# Fitting a nanobody to a DUF3168 protein

An exposed β-sheet poses a mixed chemical problem: a binder has to cover nonpolar side chains while finding partners for the charges and backbone groups beside them. The site here, on a DUF3168 domain-containing protein from Amycolatopsis, consists mostly of strands, with leucine and tyrosine set among arginine, glutamate and threonine.

Target sequence: MRFVVELGDLIARHLAAAGVGIYRADAGYAATETGIVFGGLPADPPRALALLLYPLTHDTDADAEYGLRIRFRSAGQDPRDLFDLVDGAFDALAGASEQQLGLGVHLVSRETSNPSGTDQNGRYVHTDTYRIRAHHPTRYRQ

Starting nanobody: EVQLVESGGGLVQAGGSLRLSCVASGITFGDHHSAWYRQPPGNERDWVATIGKDEANYADSVKGRFTVSRDNAKNTLYLQMNSLEPEDTATYYCWDVEYDIWGQGTLVTVSS

Predicted starting complex, target first:
């Protein structure tokens, strides 16, 4: 589990360094910030990205593939603001490898990009899924 | 309304087989990443299998015994479970990753 946690942290830090949002592993966010979080979209801040990693392949080789779901929400009801957020993340992630992310990452590619309706406050939600291929050593496979 | 409904669970003897179904309404599975998870009694929910755009993958504990598949014409995700063992006893859930929607679960009990 440590590898997946480290991968998620690296992706969040990379997005923050690229200016897509703010990442604080142990603190909340101001209402004016674009928050990078894990799991589902939080009630606050209004503008946010929620990252979720999940397995896509799990074979006996050290190379593995993971899914990365990113849910995007804009602060208001302006779809252009939402597209700016989605495109910013895409620019930062698509084609990334170990040179950008480290941790044995071979490739990051976006697989799907779909609107996901609105949240309970009428804020637009968009969902991208990415495929991440990475070298994931275990204690038996280096 | 968006909903996933699992069915096909029940009591089965060790060595037997079951096929679980997960029918989606309000969305289509299409090429979404989808998964089966299971929750053994008194334990946390464990990953079982994922079906992606072009391939399926399995937890080591079920590889070779379980097969996940998707029939887009019926908007249904399946889990074929063969060579069942008592350790497979759990409530099985399907999950659509993009909509973050879970079904209510279907109980599988494997008797020795």
């Amino acid at each position: 589990m440590r590898f997946v946690v480290e991968l998620g942290d690296l992706i969040a830090r990379h997005l923050a360094a690229a200016g897509v949002g703010i990442y604080r592993a142990d603190a909340g966010y101001a209402a004016t910030e674009t928050g990078i979080v894990f799991g589902g979209l939080p009630a606050d801040p209004p503008r946010a990205l929620a990252l979720l990693l999940y397995p896509l392949t799990h074979d006996t080789d050290a190379d593995a593939e993971y899914g990365l779901r990113i849910r995007f929400r804009s602060a208001g009801q302006d779809p252009r603001d939402l597209f700016d957020l989605v495109d910013g993340a895409f620019d930062a992630l698509a084609g990334a490898s170990e040179q950008q992310l480290g941790l044995g990452v071979h490739l990051v590619s976006r697989e799907t990009s779909n609107p996901s309706g609105t949240d309970q406050n009428g804020r637009y939600v968009h969902t991208d899924t990415y495929r991440i291929r990475a070298h994931h050593p275990t204690r038996y496979r280096q | 309304e968006v909903q996933l409904v699992e069915s096909g669970g029940g009591l089965v003897q060790a060595g037997g087989s079951l096929r679980l179904s997960c029918v989606a309404s309000g969305i289509t599975f299409g090429d979404h990443h989808s998964a089966w998870y299971r929750q053994p009694p008194g334990n946390e929910r464990d990953w079982v299998a994922t079906i992606g755009k072009d391939e399926a993958n399995y937890a080591d504990s079920v590889k070779g015994r379980f097969t996940v598949s998707r029939d887009n014409a019926k908007n249904t995700l399946y889990l074929q479970m063969n060579s069942l063992e008592p350790e497979d006893t759990a409530t099985y859930y399907c999950w659509d990753v993009e909509y973050d929607i879970w079904g209510q679960g279907t109980l599988v009990t494997v008797s020795s």

All structures and binding effects described here are computed rather than measured. Numbering is sequential along each chain and follows no antibody scheme. Every mutation is in the binder. Each variant is built from and compared with the reference, the best design so far, initially the starting nanobody.

## 1. H33Y/T50W

In CDR1, H33 hydrogen-bonds to target Y54 and rests against Y54 and L56. In CDR2, T50 hydrogen-bonds to the backbone of target P55. What do larger aromatic residues do here?

Prediction: The pair is expected to hurt binding. No reliable binding pose emerges, so crowding is only a possible explanation.

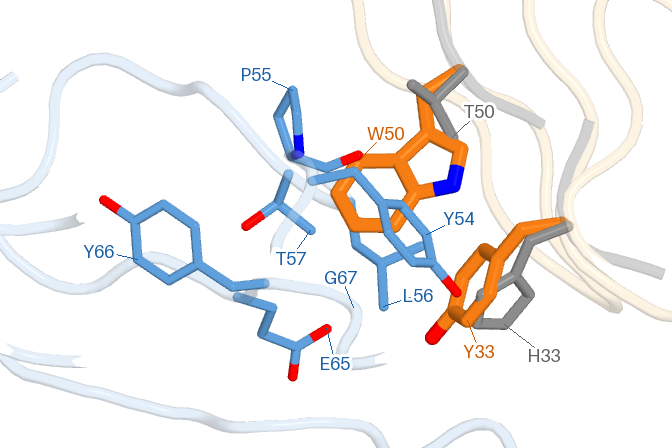
H33Y/T50W overlaid on the earlier pose near target Y54, P55 and L56, with old side chains gray, new ones orange and target residues blue. Dashes in these pictures mark polar contacts in a single prediction; the text follows the consensus of the predictions, so the two can differ.

## 2. H33Y/E98K

H33 lies against target Y54 and L56. E98, in CDR3, hydrogen-bonds to target T112 and N114 and, through its backbone, to R71. How does a larger ring fare alongside a charge reversal?

Prediction: These mutations are expected to hurt. The binder cannot be placed with confidence, though lysine may be a poor match near the target's arginines.

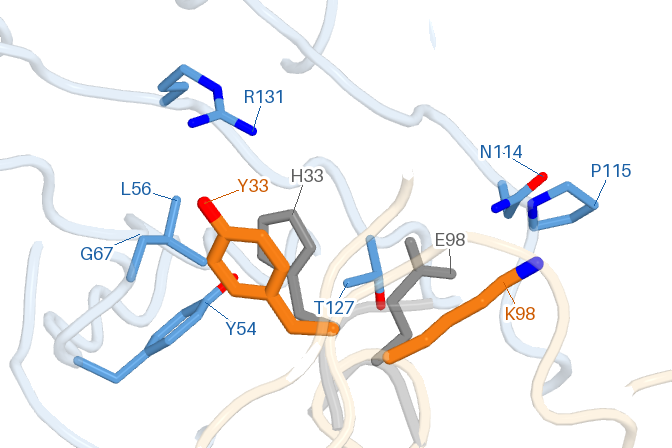
H33Y/E98K overlaid on the earlier pose near target Y54, L56, N114 and T127.

## 3. V97L/Y99L

In CDR3, V97 contacts target Y54 and R69, and the backbones of V97 and Y99 hydrogen-bond to target R69 and R71, respectively. Does leucine suit both positions?

Prediction: The double leucine change is expected to hurt. Without a dependable pose, the contacts cannot say why.

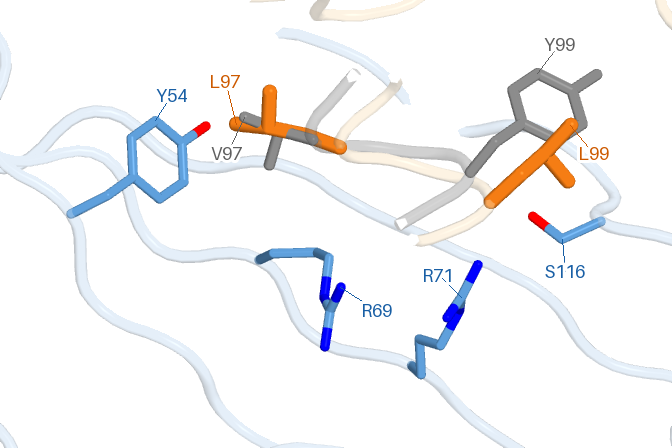
V97L/Y99L with target Y54, R69, R71 and S116.

## 4. E55Q/V97Y

E55, in CDR2, forms a salt bridge with target R131 but sits near the like charge of target E65. V97 touches target Y54 and R69. What follows from neutralizing one and enlarging the other?

Prediction: Together they are expected to hurt, and the pose is uncertain. Glutamine would give up the attraction along with the repulsion, and tyrosine may not fit.

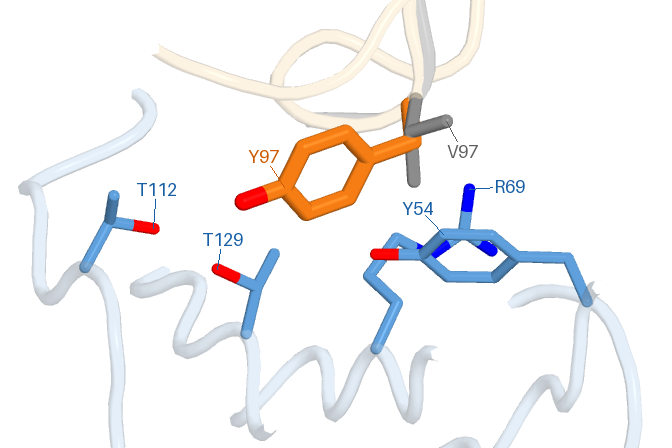
V97Y overlaid on the earlier pose near target Y54, R69, T112 and T129.

## 5. G52A/V97I

G52, in CDR2, has no consistent target contact, while V97 sits against target Y54 and R69. What does an extra carbon at each position do?

Prediction: It is expected to help greatly, and this variant becomes the reference. A52 grazes target L56, E111 and R131. I97 keeps the packing with target Y54 and the backbone bond to R69. Binder H33 and K53 gain contacts with target T129 and E111, respectively, while binder W95 loses target Y54. The small additions may seat the loops better, but neither can be credited alone.

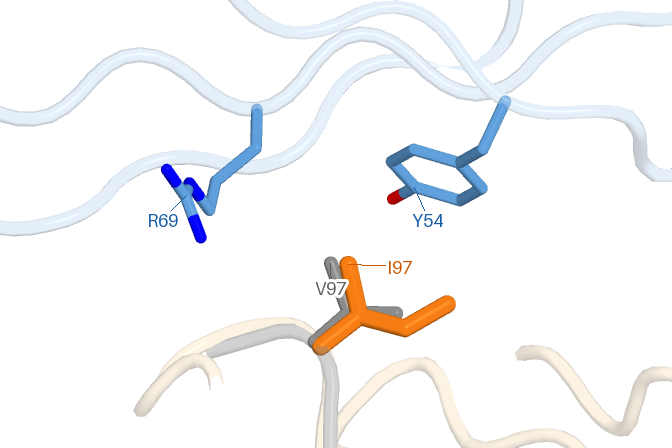
V97I with target Y54 and R69.

## 6. A52Y/E98G

A52 lightly touches target L56, E111 and R131, and the E98 side chain bonds to target T112 and N114. What if the first grows and the second disappears?

Prediction: This is expected to hurt badly. No trustworthy pose is found. Tyrosine may overfill the space, and glycine cannot make glutamate's side-chain bonds.

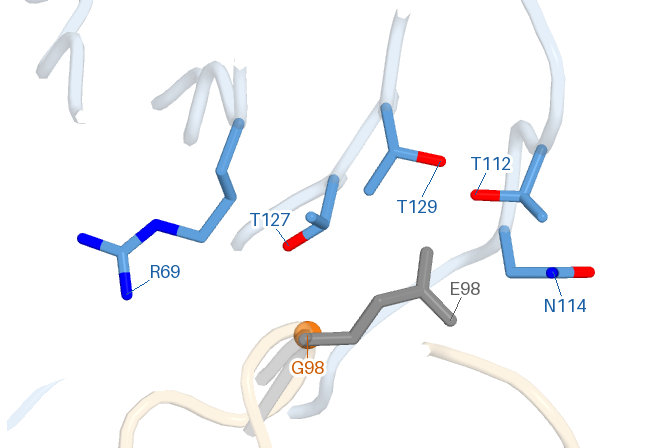
E98G with target R69, T112, N114 and T127.

## 7. N57G/Y58M

In CDR2, N57 hydrogen-bonds to the backbone of target L56 and contacts L56 and T57. Binder Y58 just brushes target H58. How do glycine and methionine compare?

Prediction: They are expected to help a great deal, and both are carried forward. G57 makes a backbone-to-backbone hydrogen bond with target L56, while M58 remains marginal against target H58. Glycine may let the main chain approach the strand more comfortably, although methionine could also contribute.

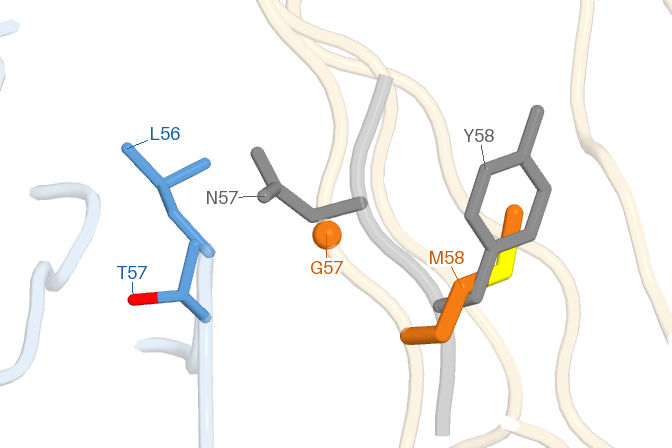
N57G/Y58M with target L56 and T57.

## 8. D31N/D100Y

D31, in CDR1, scarcely reaches target T112. D100, in CDR3, lies against target R69 in a salt bridge. What happens when both charges go?

Prediction: The change is expected to hurt substantially. N31 stays peripheral. Y100 contacts target L52 and R69 without a salt bridge, and binder Y99 loses its backbone bond to target R71. Added packing seems a poor substitute for these polar interactions.

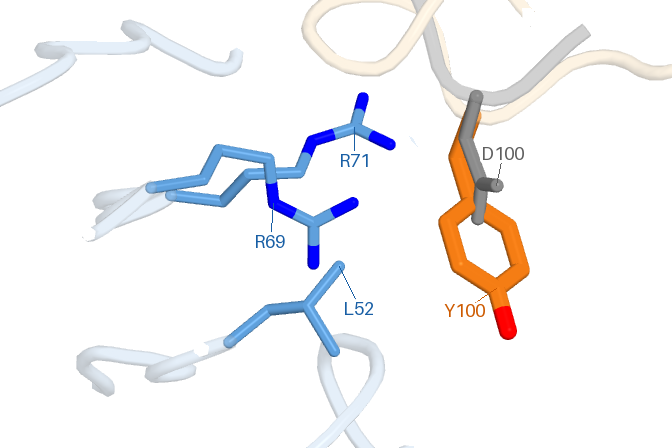
D100Y with target L52, R69 and R71.

## 9. H33N/E98L

H33 now hydrogen-bonds to target Y54 and E111 and contacts L56 and T129. E98 bonds to target T112 and N114. Can an amide and a hydrocarbon take their places?

Prediction: This pairing is expected to hurt severely. N33 loses target E111 and T129, L98 loses the side-chain hydrogen bonds, and binder G57 loses its bond to target L56. The thinner polar network is a likely cause.

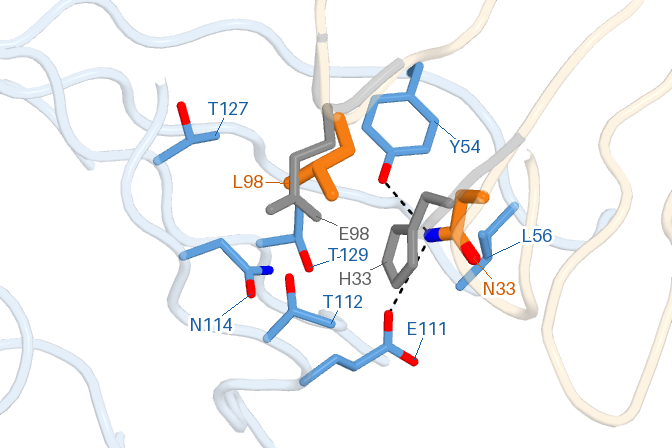
H33N/E98L with target Y54, E111, T112 and N114.

## 10. I97L/E98D

I97 contacts target Y54 and R69, and E98 reaches target T112 and N114. How much do branching and length matter?

Prediction: Even these conservative mutations are expected to hurt. L97 keeps target Y54 but stops packing against R69. D98 loses target T112 while gaining backbone bonds to S116 and T127. Binder Y99 loses its bond to target R71, and binder D54 comes near the like charge of target E111. The rearrangement may cost more than it returns.

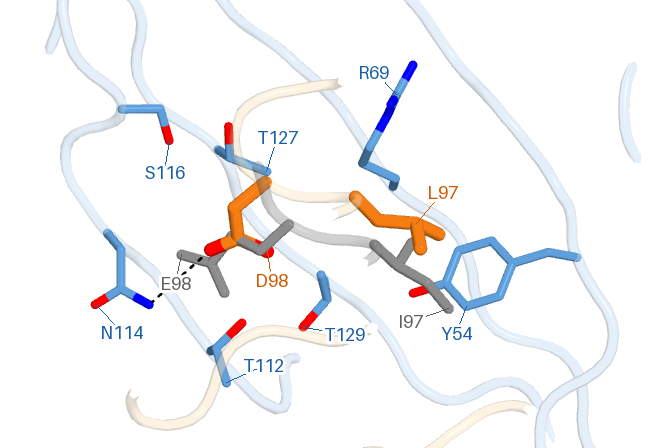
I97L/E98D with target Y54, R69, T112, N114 and S116.

## 11. T50S/Y99L

T50 bonds to the backbone of target P55 and touches L56. Y99 engages target R71 through its own backbone. What comes of trimming both side chains?

Prediction: Trimming is expected to help, giving a new reference. S50 and L99 keep the same interactions, so their contacts do not explain the gain. Y99L also appears in variant 3, whose loss may therefore reflect V97L or the different background.

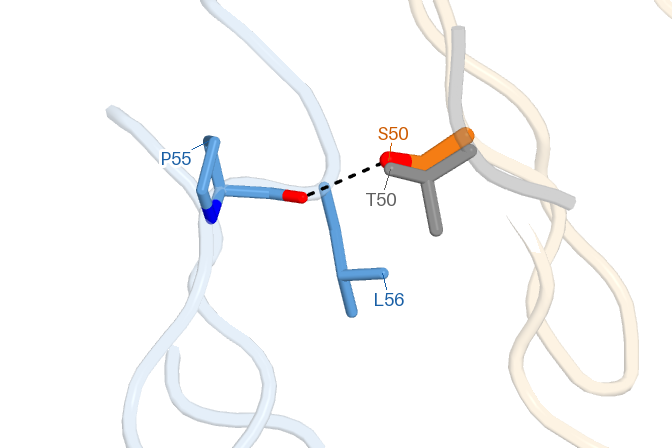
T50S with target P55 and L56.

## 12. G57Y/D100V

In this reference, G57 only skims target L56 and T57, while D100 pairs with target R69. How do tyrosine and valine fare?

Prediction: They are expected to hurt considerably, with no convincing pose. Valine cannot form the salt bridge, and tyrosine may hinder the approach of CDR2.

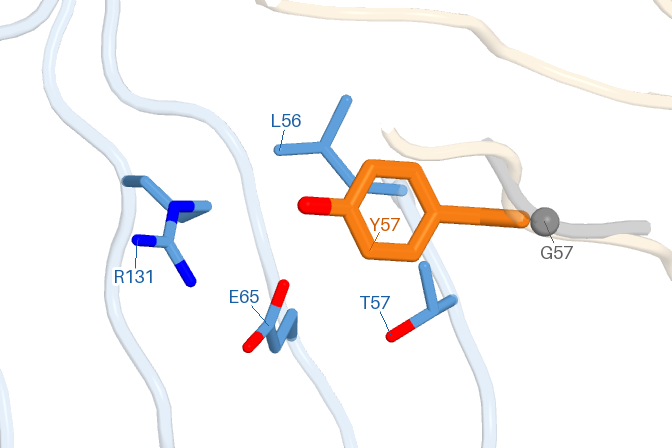
G57Y overlaid on the earlier pose near target L56, T57, E65 and R131.

## 13. A56G/G57T

Binder A56 and G57 both make faint contact with target L56 and T57. What if glycine moves back one position and threonine takes its place?

Prediction: The shift is expected to hurt. Binder T57 bonds to the backbone of target L56 and contacts target T57. However, G56 has no stable contact, and binder K53 loses its backbone bond to target E111. Glycine's exact location may matter to the loop's shape.

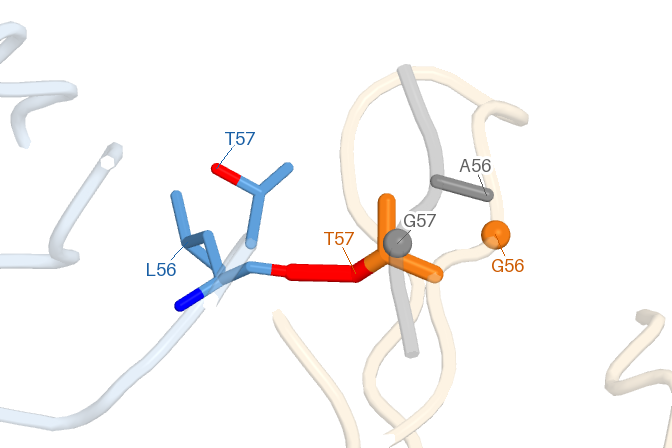
A56G/G57T with target L56 and T57.

## 14. H33Y/S50T

H33 hydrogen-bonds to target Y54 and E111, and S50 to the backbone of target P55. What does tyrosine do with threonine restored?

Prediction: The combination is expected to hurt greatly. Y33 packs broadly but lacks histidine's hydrogen bonds, and binder K53 leaves target E111. T50 keeps its bond to target P55 and adds contact with Y54. Wider packing apparently fails to repay the lost bonds.

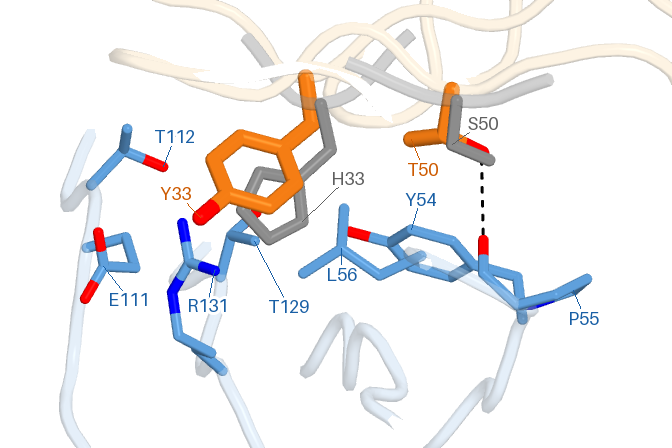
H33Y/S50T with target Y54, P55, L56 and E111.

## 15. H33Y/I97A

H33 and I97 both rest against target Y54, and H33 also bonds to target Y54 and E111. Does shrinking one make room for enlarging the other?

Prediction: The exchange is expected to hurt sharply. The modelled binder takes a different pose, with Y33 among target P79, L82, F83, P115, Y124 and H126, and A97 against target F83. This suggests that the original fit is disrupted.

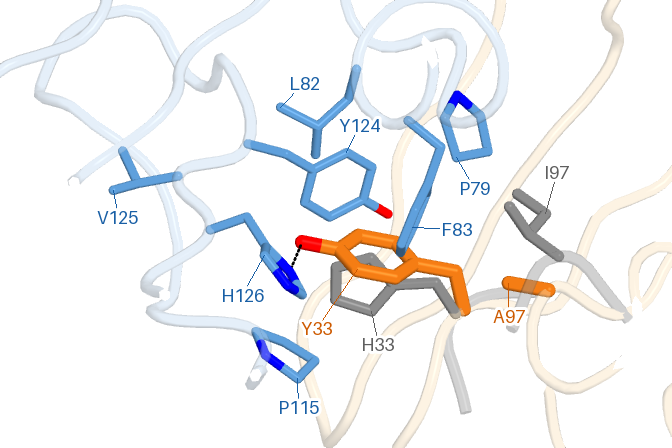
H33Y/I97A near target P79, F83, Y124 and H126, with the old binder overlaid on the new pose.

## 16. K53M/G57V

K53, in CDR2, contacts target E111 and bonds to it through its own backbone. G57 brushes target L56 and T57. Do nonpolar side chains suit these spots?

Prediction: Together they are expected to hurt a great deal. V57 packs against target L56 and T57, but M53 loses the bond to target E111, and binder H33 loses target L56. Despite new bonds elsewhere, removing a positive charge near glutamate or shifting the loop may be costly.

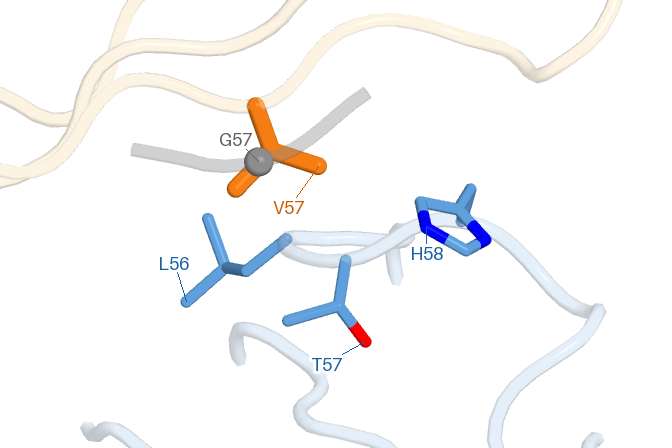
G57V with target L56, T57 and H58.

## 17. G57Y/D100N

G57 sits lightly against target L56 and T57, and D100 forms the salt bridge with target R69. How does tyrosine fare when aspartate becomes its neutral amide?

Prediction: This variant is expected to hurt binding heavily. Y57 hydrogen-bonds to target E65 and R131, while N100 touches target R69 without the salt bridge. Binder H33 loses target L56, and binder K53 loses its bond to target E111. These losses probably outweigh the new contacts.

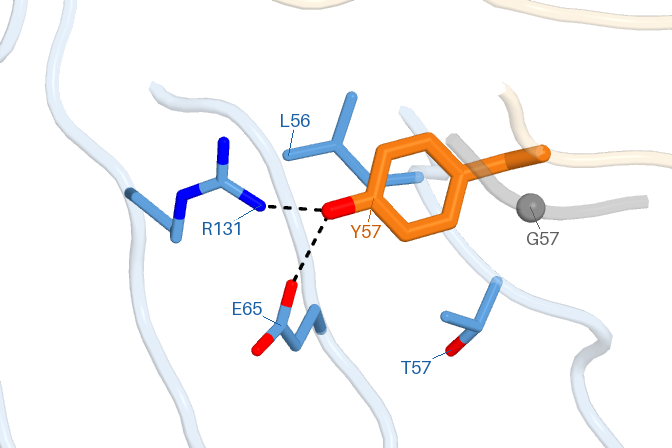
G57Y with target L56, T57, E65 and R131.

## What this target wants from a binder

The best design is variant 11, which carries T50S/G52A/N57G/Y58M/V97I/Y99L. It is predicted to bind far better than the start, with a confidently modelled interface.

Final sequence: EVQLVESGGGLVQAGGSLRLSCVASGITFGDHHSAWYRQPPGNERDWVASIAKDEAGMADSVKGRFTVSRDNAKNTLYLQMNSLEPEDTATYYCWDIELDIWGQGTLVTVSS

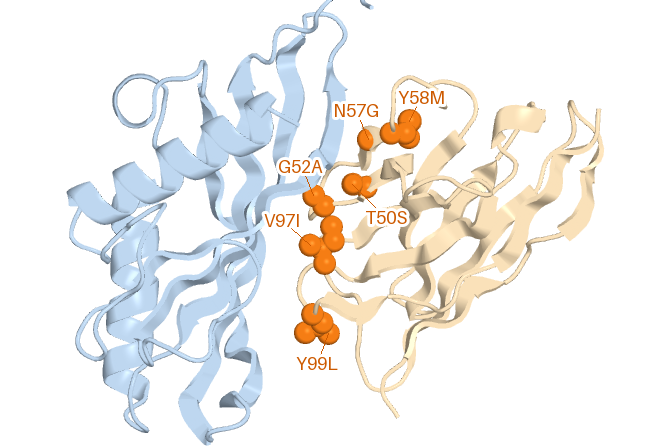
The whole final complex, with the target pale blue, the binder pale orange and side chains that differ from the start as orange spheres.

Because the mutations come in pairs, preferences at single positions are inferences. The predictions favor keeping the binder's polar anchors: H33 for target Y54 and E111, E98 for target T112 and N114, and the negative charge of D100 for target R69. The CDR3 backbone also engages target R69 and R71. Binder W47 covers target P55, L56 and H58, and binder W95 covers target L52, though neither tryptophan is varied. Binder E55 pairs with target R131.

Along the target strand around L56, the predictions favor small binder residues: serine at 50, alanine at 52 and glycine at 57. Against target Y54, they favor isoleucine at 97. They disfavor variants with tyrosine at 33, bulky rings at 50, 52 or 97, a side chain at 57, or replacements for E98 and D100. Extra contacts are not expected to help when they come at the expense of the polar anchors.